# Shaping a minibinder for a MarR family regulator

The target is a MarR family transcriptional regulator from Sphingomonadales, possibly a single domain of it. The binding site is mostly helical and combines arginines, acidic residues and hydrophobic side chains.

Target sequence: MTQAAPNLDDLIANPEGPLAQFLCFSVYSTGLAFNRLYKPLLDRLGLTYLQYITLIALSRRDDQTVKELGEALFLESNTLTPLLKRLEASNLLTRRRDTADERVVRLALTAQGREVLREARCVPGEVLEATGMAVEELIALNDQLKVLRGNLQAGAR

The starting binder has 85 residues and faces the site with helices 2 and 3.

Starting sequence: SKAYVASLSRPFRPDLKFITYQKKSLDYQQRKADAMRRRAGSEEALEEVRRKEAAIREARRWVAAEEAEFLVDAAEDQERRRRAQ

Predicted starting complex, target first:
């Protein structure tokens, strides 16, 4: 075996680049890969990934507060508020003050928001196919990611 | 007709794949909850199991609702395509 000096083509093609051993980077770069996969699928619907996930979350629990949605999406108010304003301007959701406490803002999907999600019904399946992994492998991976995330969140004892 | 059948089959396959994935994922979580229940040695452990079981039941409800909406949408798409012929 010979030791060769790396060149640019080898470095670009090497899947074991300088951060290959770092789990945090593997998770981060996997997220980037998902976003790149989603983009052409969502562009046909006029949605960003974050808008899409927001509509999904509201479809599963309507009439959430902005605080509850932010917690579900792991988003802070300064990111979430502009996003909700754009979705409201597009008539995909409504915002209203809670009747019992006007400091609380509640959210609901409009009929148009639900229709956009129906038009997106093939997106999750197409993404699932693109992973190229067996369903059982994906299930186990997702479960381990949930455990890891929970441990990381608890680590600030 | 063949066009009707082909139209029906094509629009639904990706959605059914994801619905199937979600159901299998919930079956996996149920098996974990069952194992946790067998190992539970305290009321605190049993309460954790009950919370997980409740979360699984809630998730099964919205997967079922999504499947029902998919089937309604599929039937409406078939009807629209039939009438457009």
């Amino acid at each position: 075996m010979t030791q060769a000096a790396p060149n640019l083509d080898d470095l670009i093609a090497n899947p074991e680049g300088p951060l290959a051993q770092f789990l945090c980077f593997s998770v981060y770069s996997t997220g980037l890969a998902f976003n790149r996969l989603y983009k052409p699928l969502l562009d046909r619907l006029g949605l960003t990934y974050l808008q899409y996930i927001t509509l999904i979350a509201l479809s599963r629990r309507d009439d959430q507060t902005v605080k509850e949605l932010g917690e579900a999406l792991f988003l802070e108010s300064n990111t979430l508020t502009p996003l909700l304003k754009r979705l409201e301007a597009s008539n995909l959701l409504t915002r209203r003050r809670d009747t019992a406490d006007e400091r609380v803002v509640r959210l609901a999907l409009t009929a148009q928001g639900r229709e956009v999600l129906r038009e997106a019904r093939c997106v999750p399946g197409e993404v699932l196919e693109a992973t190229g992994m067996a369903v059982e492998e994906l299930i186990a991976l997702n479960d381990q990611l949930k455990v890891l995330r929970g441990n990381l969140q608890a680590g600030a004892r | 007709s063949k066009a009707y059948v082909a139209s029906l089959s094509r629009p639904f396959r990706p959605d059914l794949k994801f619905i199937t994935y979600q159901k299998k994922s919930l079956d996996y979580q149920q098996r974990k909850a069952d194992a946790m229940r067998r190992r539970a040695g305290s009321e605190e452990a049993l309460e954790e199991v009950r919370r997980k079981e409740a979360a699984i039941r809630e998730a099964r409800r919205w997967v079922a609702a999504e499947e029902a909406e998919f089937l309604v949408d599929a039937a409406e798409d078939q009807e629209r395509r039939r009438r457009a012929q």

Every structure and every effect on binding described here comes from computation, not experiment. Each design edits the template, meaning the best binder so far, and is compared with it.

## Acidic residues on helix 3

Problem: How does D73Q, on binder helix 3, fare?

Solution: It ranks lower and is dropped. D73 lies against target R118 and forms a salt bridge with it, whereas the variant cannot be placed reliably. The neutral amide probably cannot replace that charge attraction.

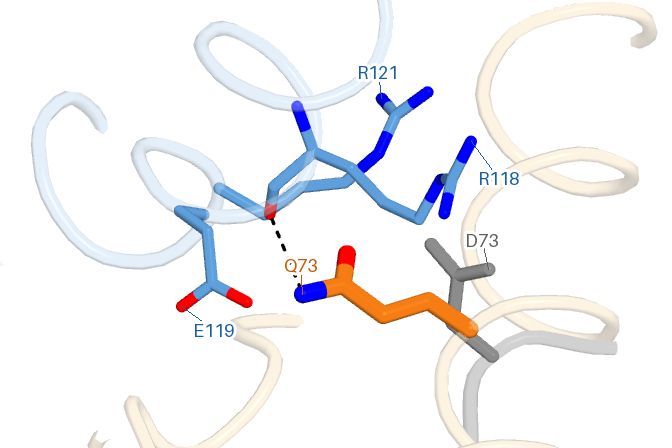
D73Q is shown near target R118, E119 and R121, with the old side chain gray, the new one orange and target residues blue. The close-ups each come from a single predicted structure, whose polar contacts are dashed; the discussion ignores those that don't recur across predictions.

Problem: What does E58F do on the same helix?

Solution: It comes out behind in the prediction, so E58 stays. The glutamate has no consistent target partner, and the phenylalanine variant's position is uncertain. The contacts leave this loss unexplained.

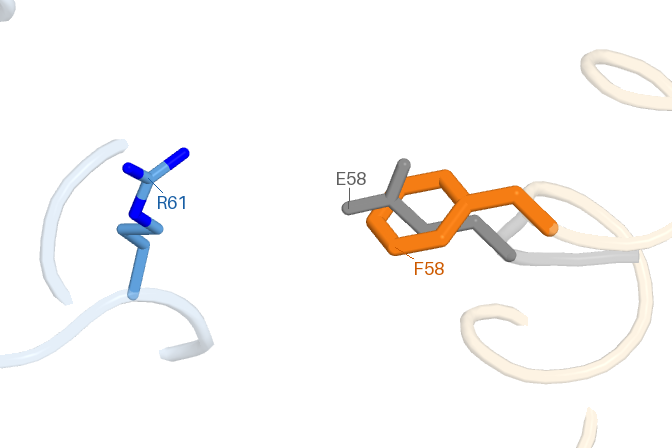
E58F is shown with target R61.

## The middle of helix 2

Problem: How does S25K compare with the template?

Solution: It scores far below and is discarded. S25 rests against target I139, but with lysine no dependable complex emerges. A long, charged side chain probably fits poorly beside this hydrophobic residue.

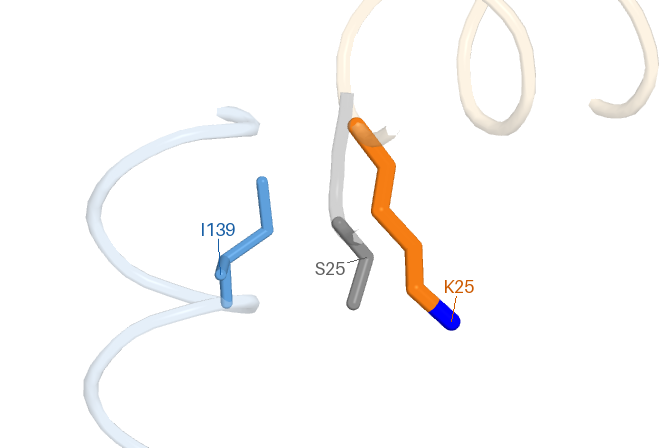
S25K appears beside target I139.

Problem: What follows from Y21I, one turn away?

Solution: The design ranks far lower, and Y21 remains. The tyrosine covers target L128, V135, L138 and I139, while the variant has no reliable placement. Shorter, branched isoleucine likely cannot span this hydrophobic patch as the ring does.

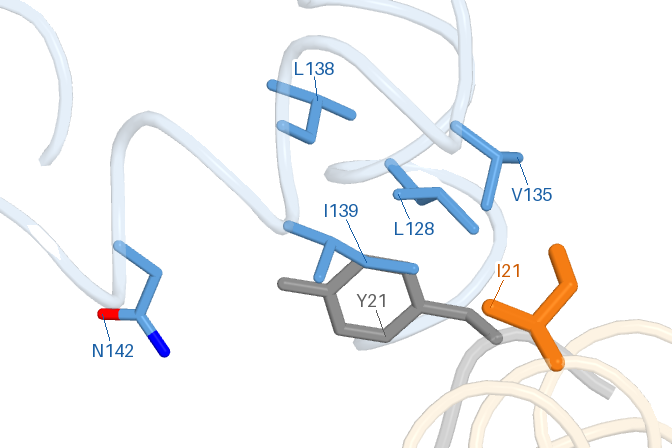
Y21I is laid onto the earlier design's pose, with target L128, V135, L138, I139 and N142.

## The tryptophan on helix 3

Problem: Where does W62Q rank?

Solution: It underperforms in silico and is set aside. Both side chains touch target R60, but the broad indole may suit arginine's flat, charged group better. New contacts elsewhere, from binder P14, K24 and D73 to target E126, E136 and R121 respectively, do not compensate.

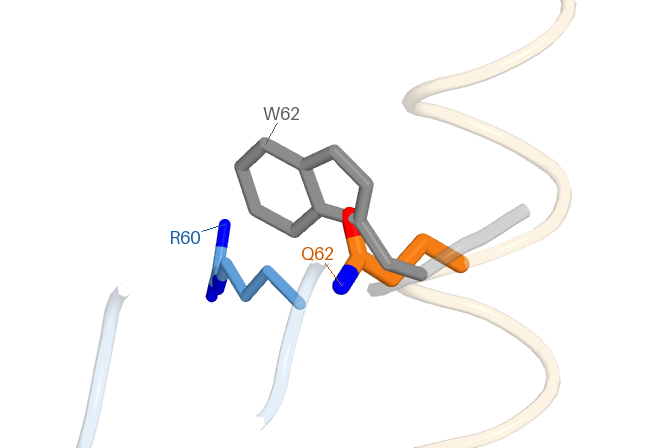
W62Q is shown with target R60.

## The early turns of helix 2

Problem: What is the effect of K17L?

Solution: It comes out ahead in the prediction and becomes the template. K17 touches target E129 and forms a salt bridge with it. Leucine gives up the bridge but contacts both E129 and target L128, plausibly extending the hydrophobic interface. Binder P14 also meets target E126, while binder K24 and E69 gain salt bridges to target E136 and R118.

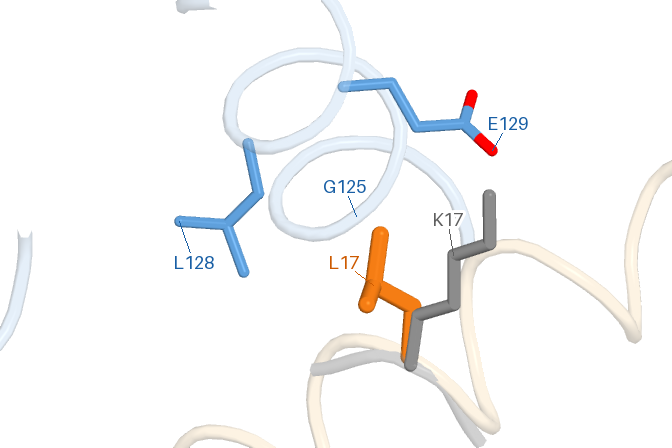
K17L appears with target G125, L128 and E129.

Problem: How does F12Y fare?

Solution: It ranks about level, so F12 stays. Phenylalanine only grazes target R121, and tyrosine finds no lasting partner, suggesting a peripheral position. Binder E69 loses its bridge to target R118 at no evident cost.

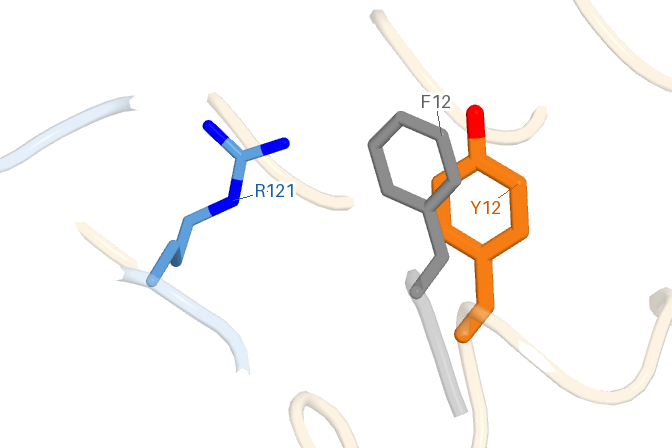
F12Y is shown with target R121.

## The later turns of helix 3

Problem: What happens with D73E?

Solution: The prediction is essentially unchanged, and D73 is retained. In this template, D73 leans against target R121 and pairs with its charge; glutamate keeps only the salt bridge. Binder W62 loses a hydrogen bond to the target R60 backbone, and binder E69 its bridge to target R118. Taken with D73Q, this suggests that charge matters more than length here.

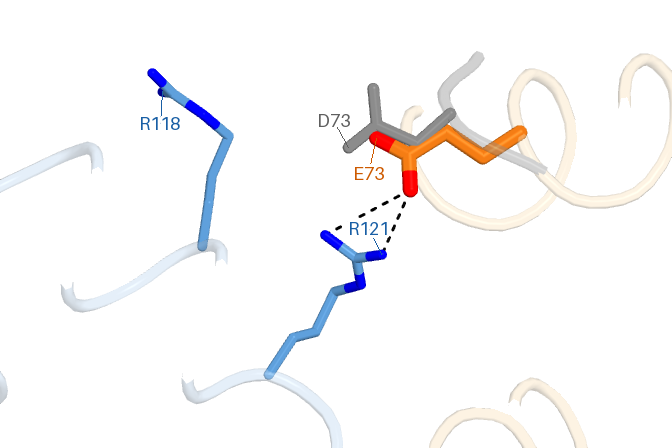
D73E appears with target R118 and R121.

Problem: How does the neighboring edit E69D compare?

Solution: It roughly ties with the template and is not adopted. The shorter aspartate loses the glutamate's salt bridge to target R118, so that pairing appears to contribute little.

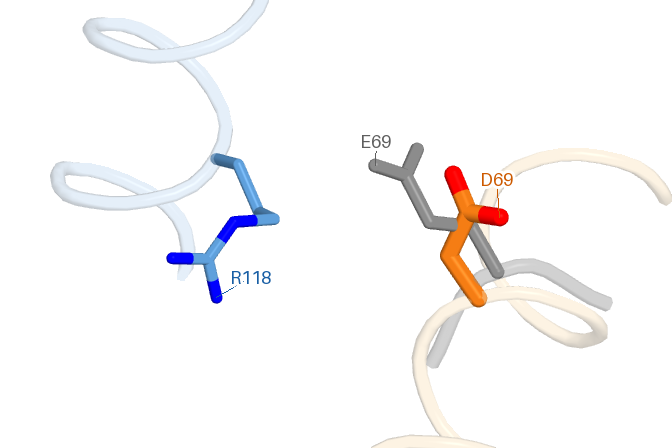
E69D is shown with target R118.

## Along the face of helix 2

Problem: What does Y28N do?

Solution: It scores about the same, leaving Y28 in place. Tyrosine lies across target I139 and D143, whereas asparagine merely brushes I139. Binder P14, K24 and K32 also lose close contact with target C122, V135 and D143 respectively. This ring seems more dispensable than its contacts imply.

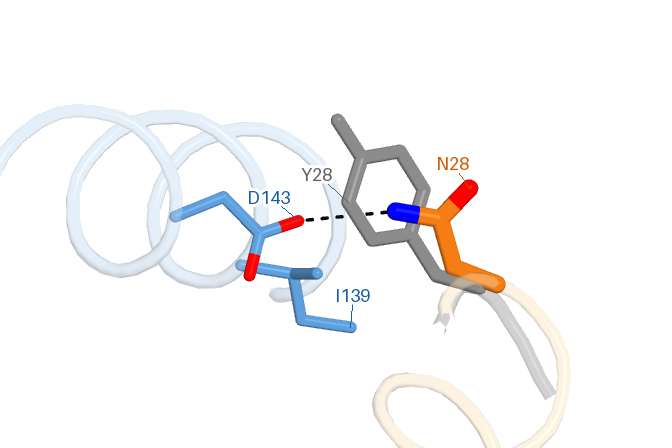
Y28N appears with target I139 and D143.

Problem: Where does D15E rank?

Solution: It ranks higher and joins K17L in the template. Both acids touch target R121 and form a salt bridge with it. Glutamate gives up the aspartate's contact and backbone hydrogen bond with target C122, and binder Y21 loses target V135. These losses do not explain the gain, though a longer side chain may meet R121 more comfortably.

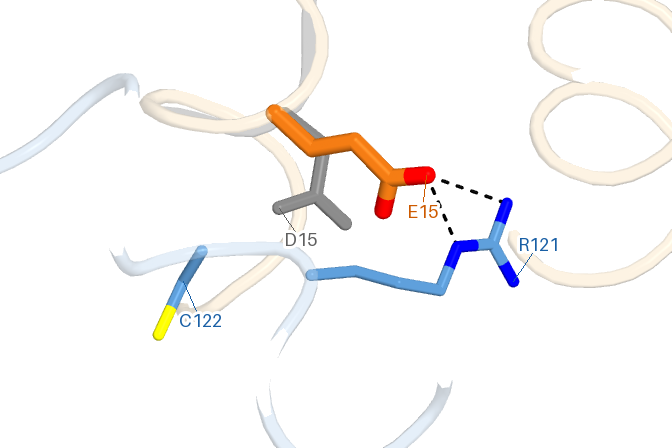
D15E is shown with target R121 and C122.

Problem: What comes of P14M, next door?

Solution: It outperforms the template in silico and is carried forward. Proline contacts target C122, G125 and E126; methionine keeps these and reaches target E129. Binder R10 gains a salt bridge to E129, and binder L17 settles against target G125. Flexible methionine may follow this surface better than proline's compact ring.

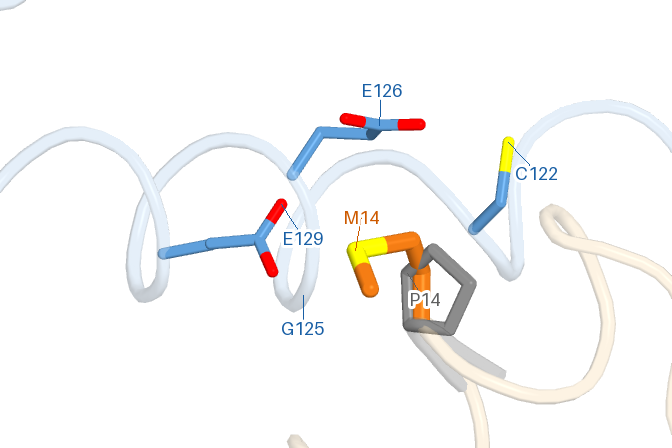
P14M appears with target C122, G125, E126 and E129.

Problem: How does S25I fare?

Solution: It comes out far behind in the prediction, so serine stays. Either residue touches target I139, but with isoleucine, binder Y21 trades I139 for target V135. Binder L17 and F18 also lose target G125 and L128 respectively. Together with S25K, this suggests a tight space where even hydrophobic bulk disturbs the helix's fit.

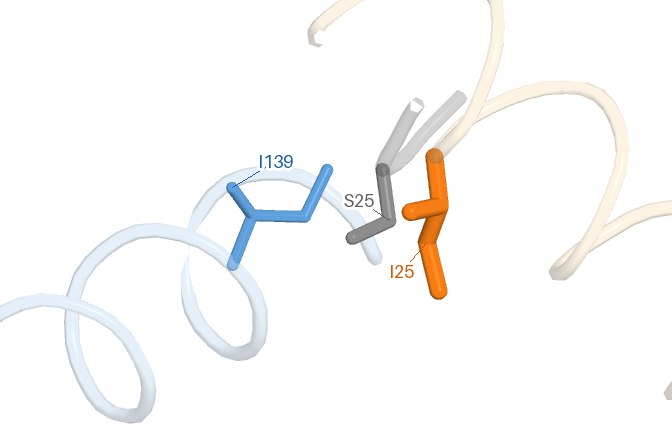
S25I is shown with target I139.

Problem: What is the effect of F12H?

Solution: The ranking holds about steady, and the template is kept. Histidine lacks even the phenylalanine's glancing contact with target R121, while binder E69 gains a bridge to that arginine. As with F12Y, the choice of ring seems unimportant.

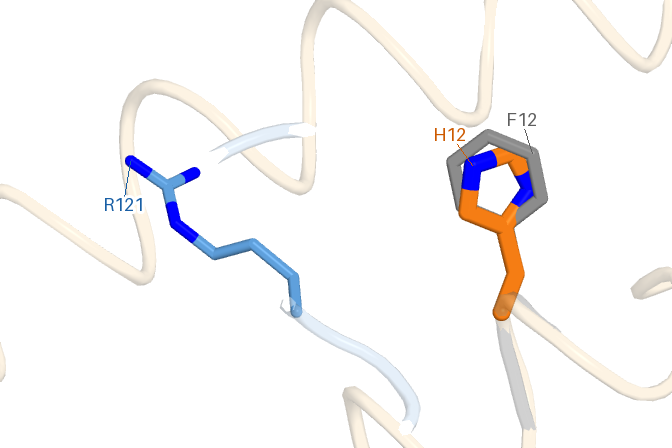
F12H appears with target R121.

Problem: How does the charge reversal E15K compare?

Solution: It finishes about even, and E15 remains. Lysine loses the salt bridge but still lies against target R121. Binder E69 gains contact with target R118, binder L17 loses target E129, and binder K24 and D73 lose bridges to target E136 and R118. Since lysine matches glutamate, which scores above aspartate, length may count for more than charge here.

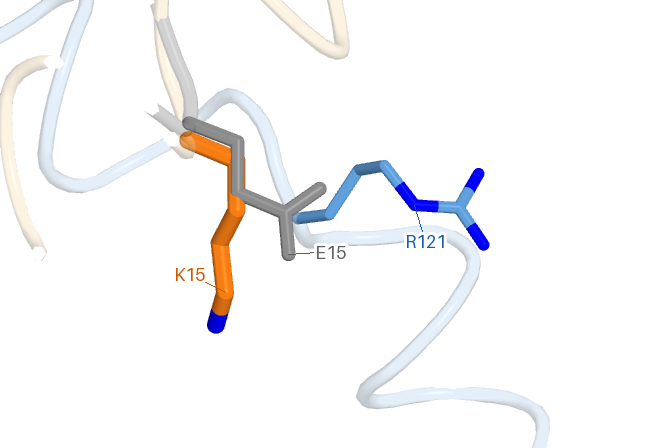
E15K is shown with target R121.

## The whole interface

The best design carries P14M/D15E/K17L and ranks far higher than the starting binder, with a confidently predicted interface.

Final sequence: SKAYVASLSRPFRMELLFITYQKKSLDYQQRKADAMRRRAGSEEALEEVRRKEAAIREARRWVAAEEAEFLVDAAEDQERRRRAQ

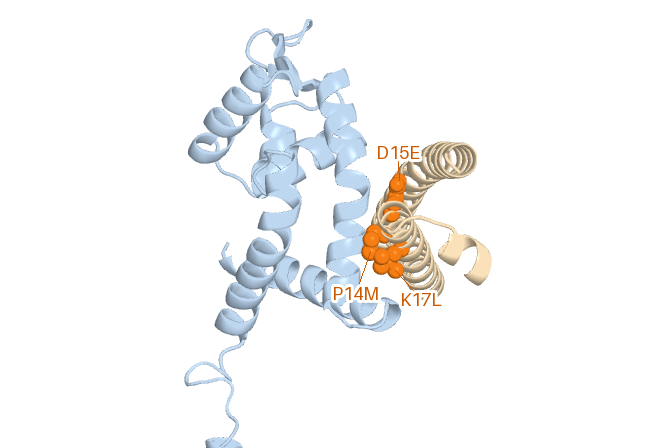
The final complex shows the target in pale blue and the binder in pale orange, with the P14M/D15E/K17L side chains as orange spheres.

The predictions favor a binder whose helix 2 sits closely against the target's hydrophobic patch, with aromatic Y21 over target L128, L138 and I139, and small S25 beside I139. Earlier in that helix, they favor hydrophobic M14 and L17 near target G125 and E129, and a side chain longer than aspartate at position 15, against target R121. On helix 3, they favor tryptophan at 62 beside target R60 and an acid at 73 facing target R118 and R121.

Binder positions 12, 28 and 69 tolerate the replacements tried. The predictions argue against bulk at 25, isoleucine at 21, phenylalanine at 58, and glutamine at 62 or 73.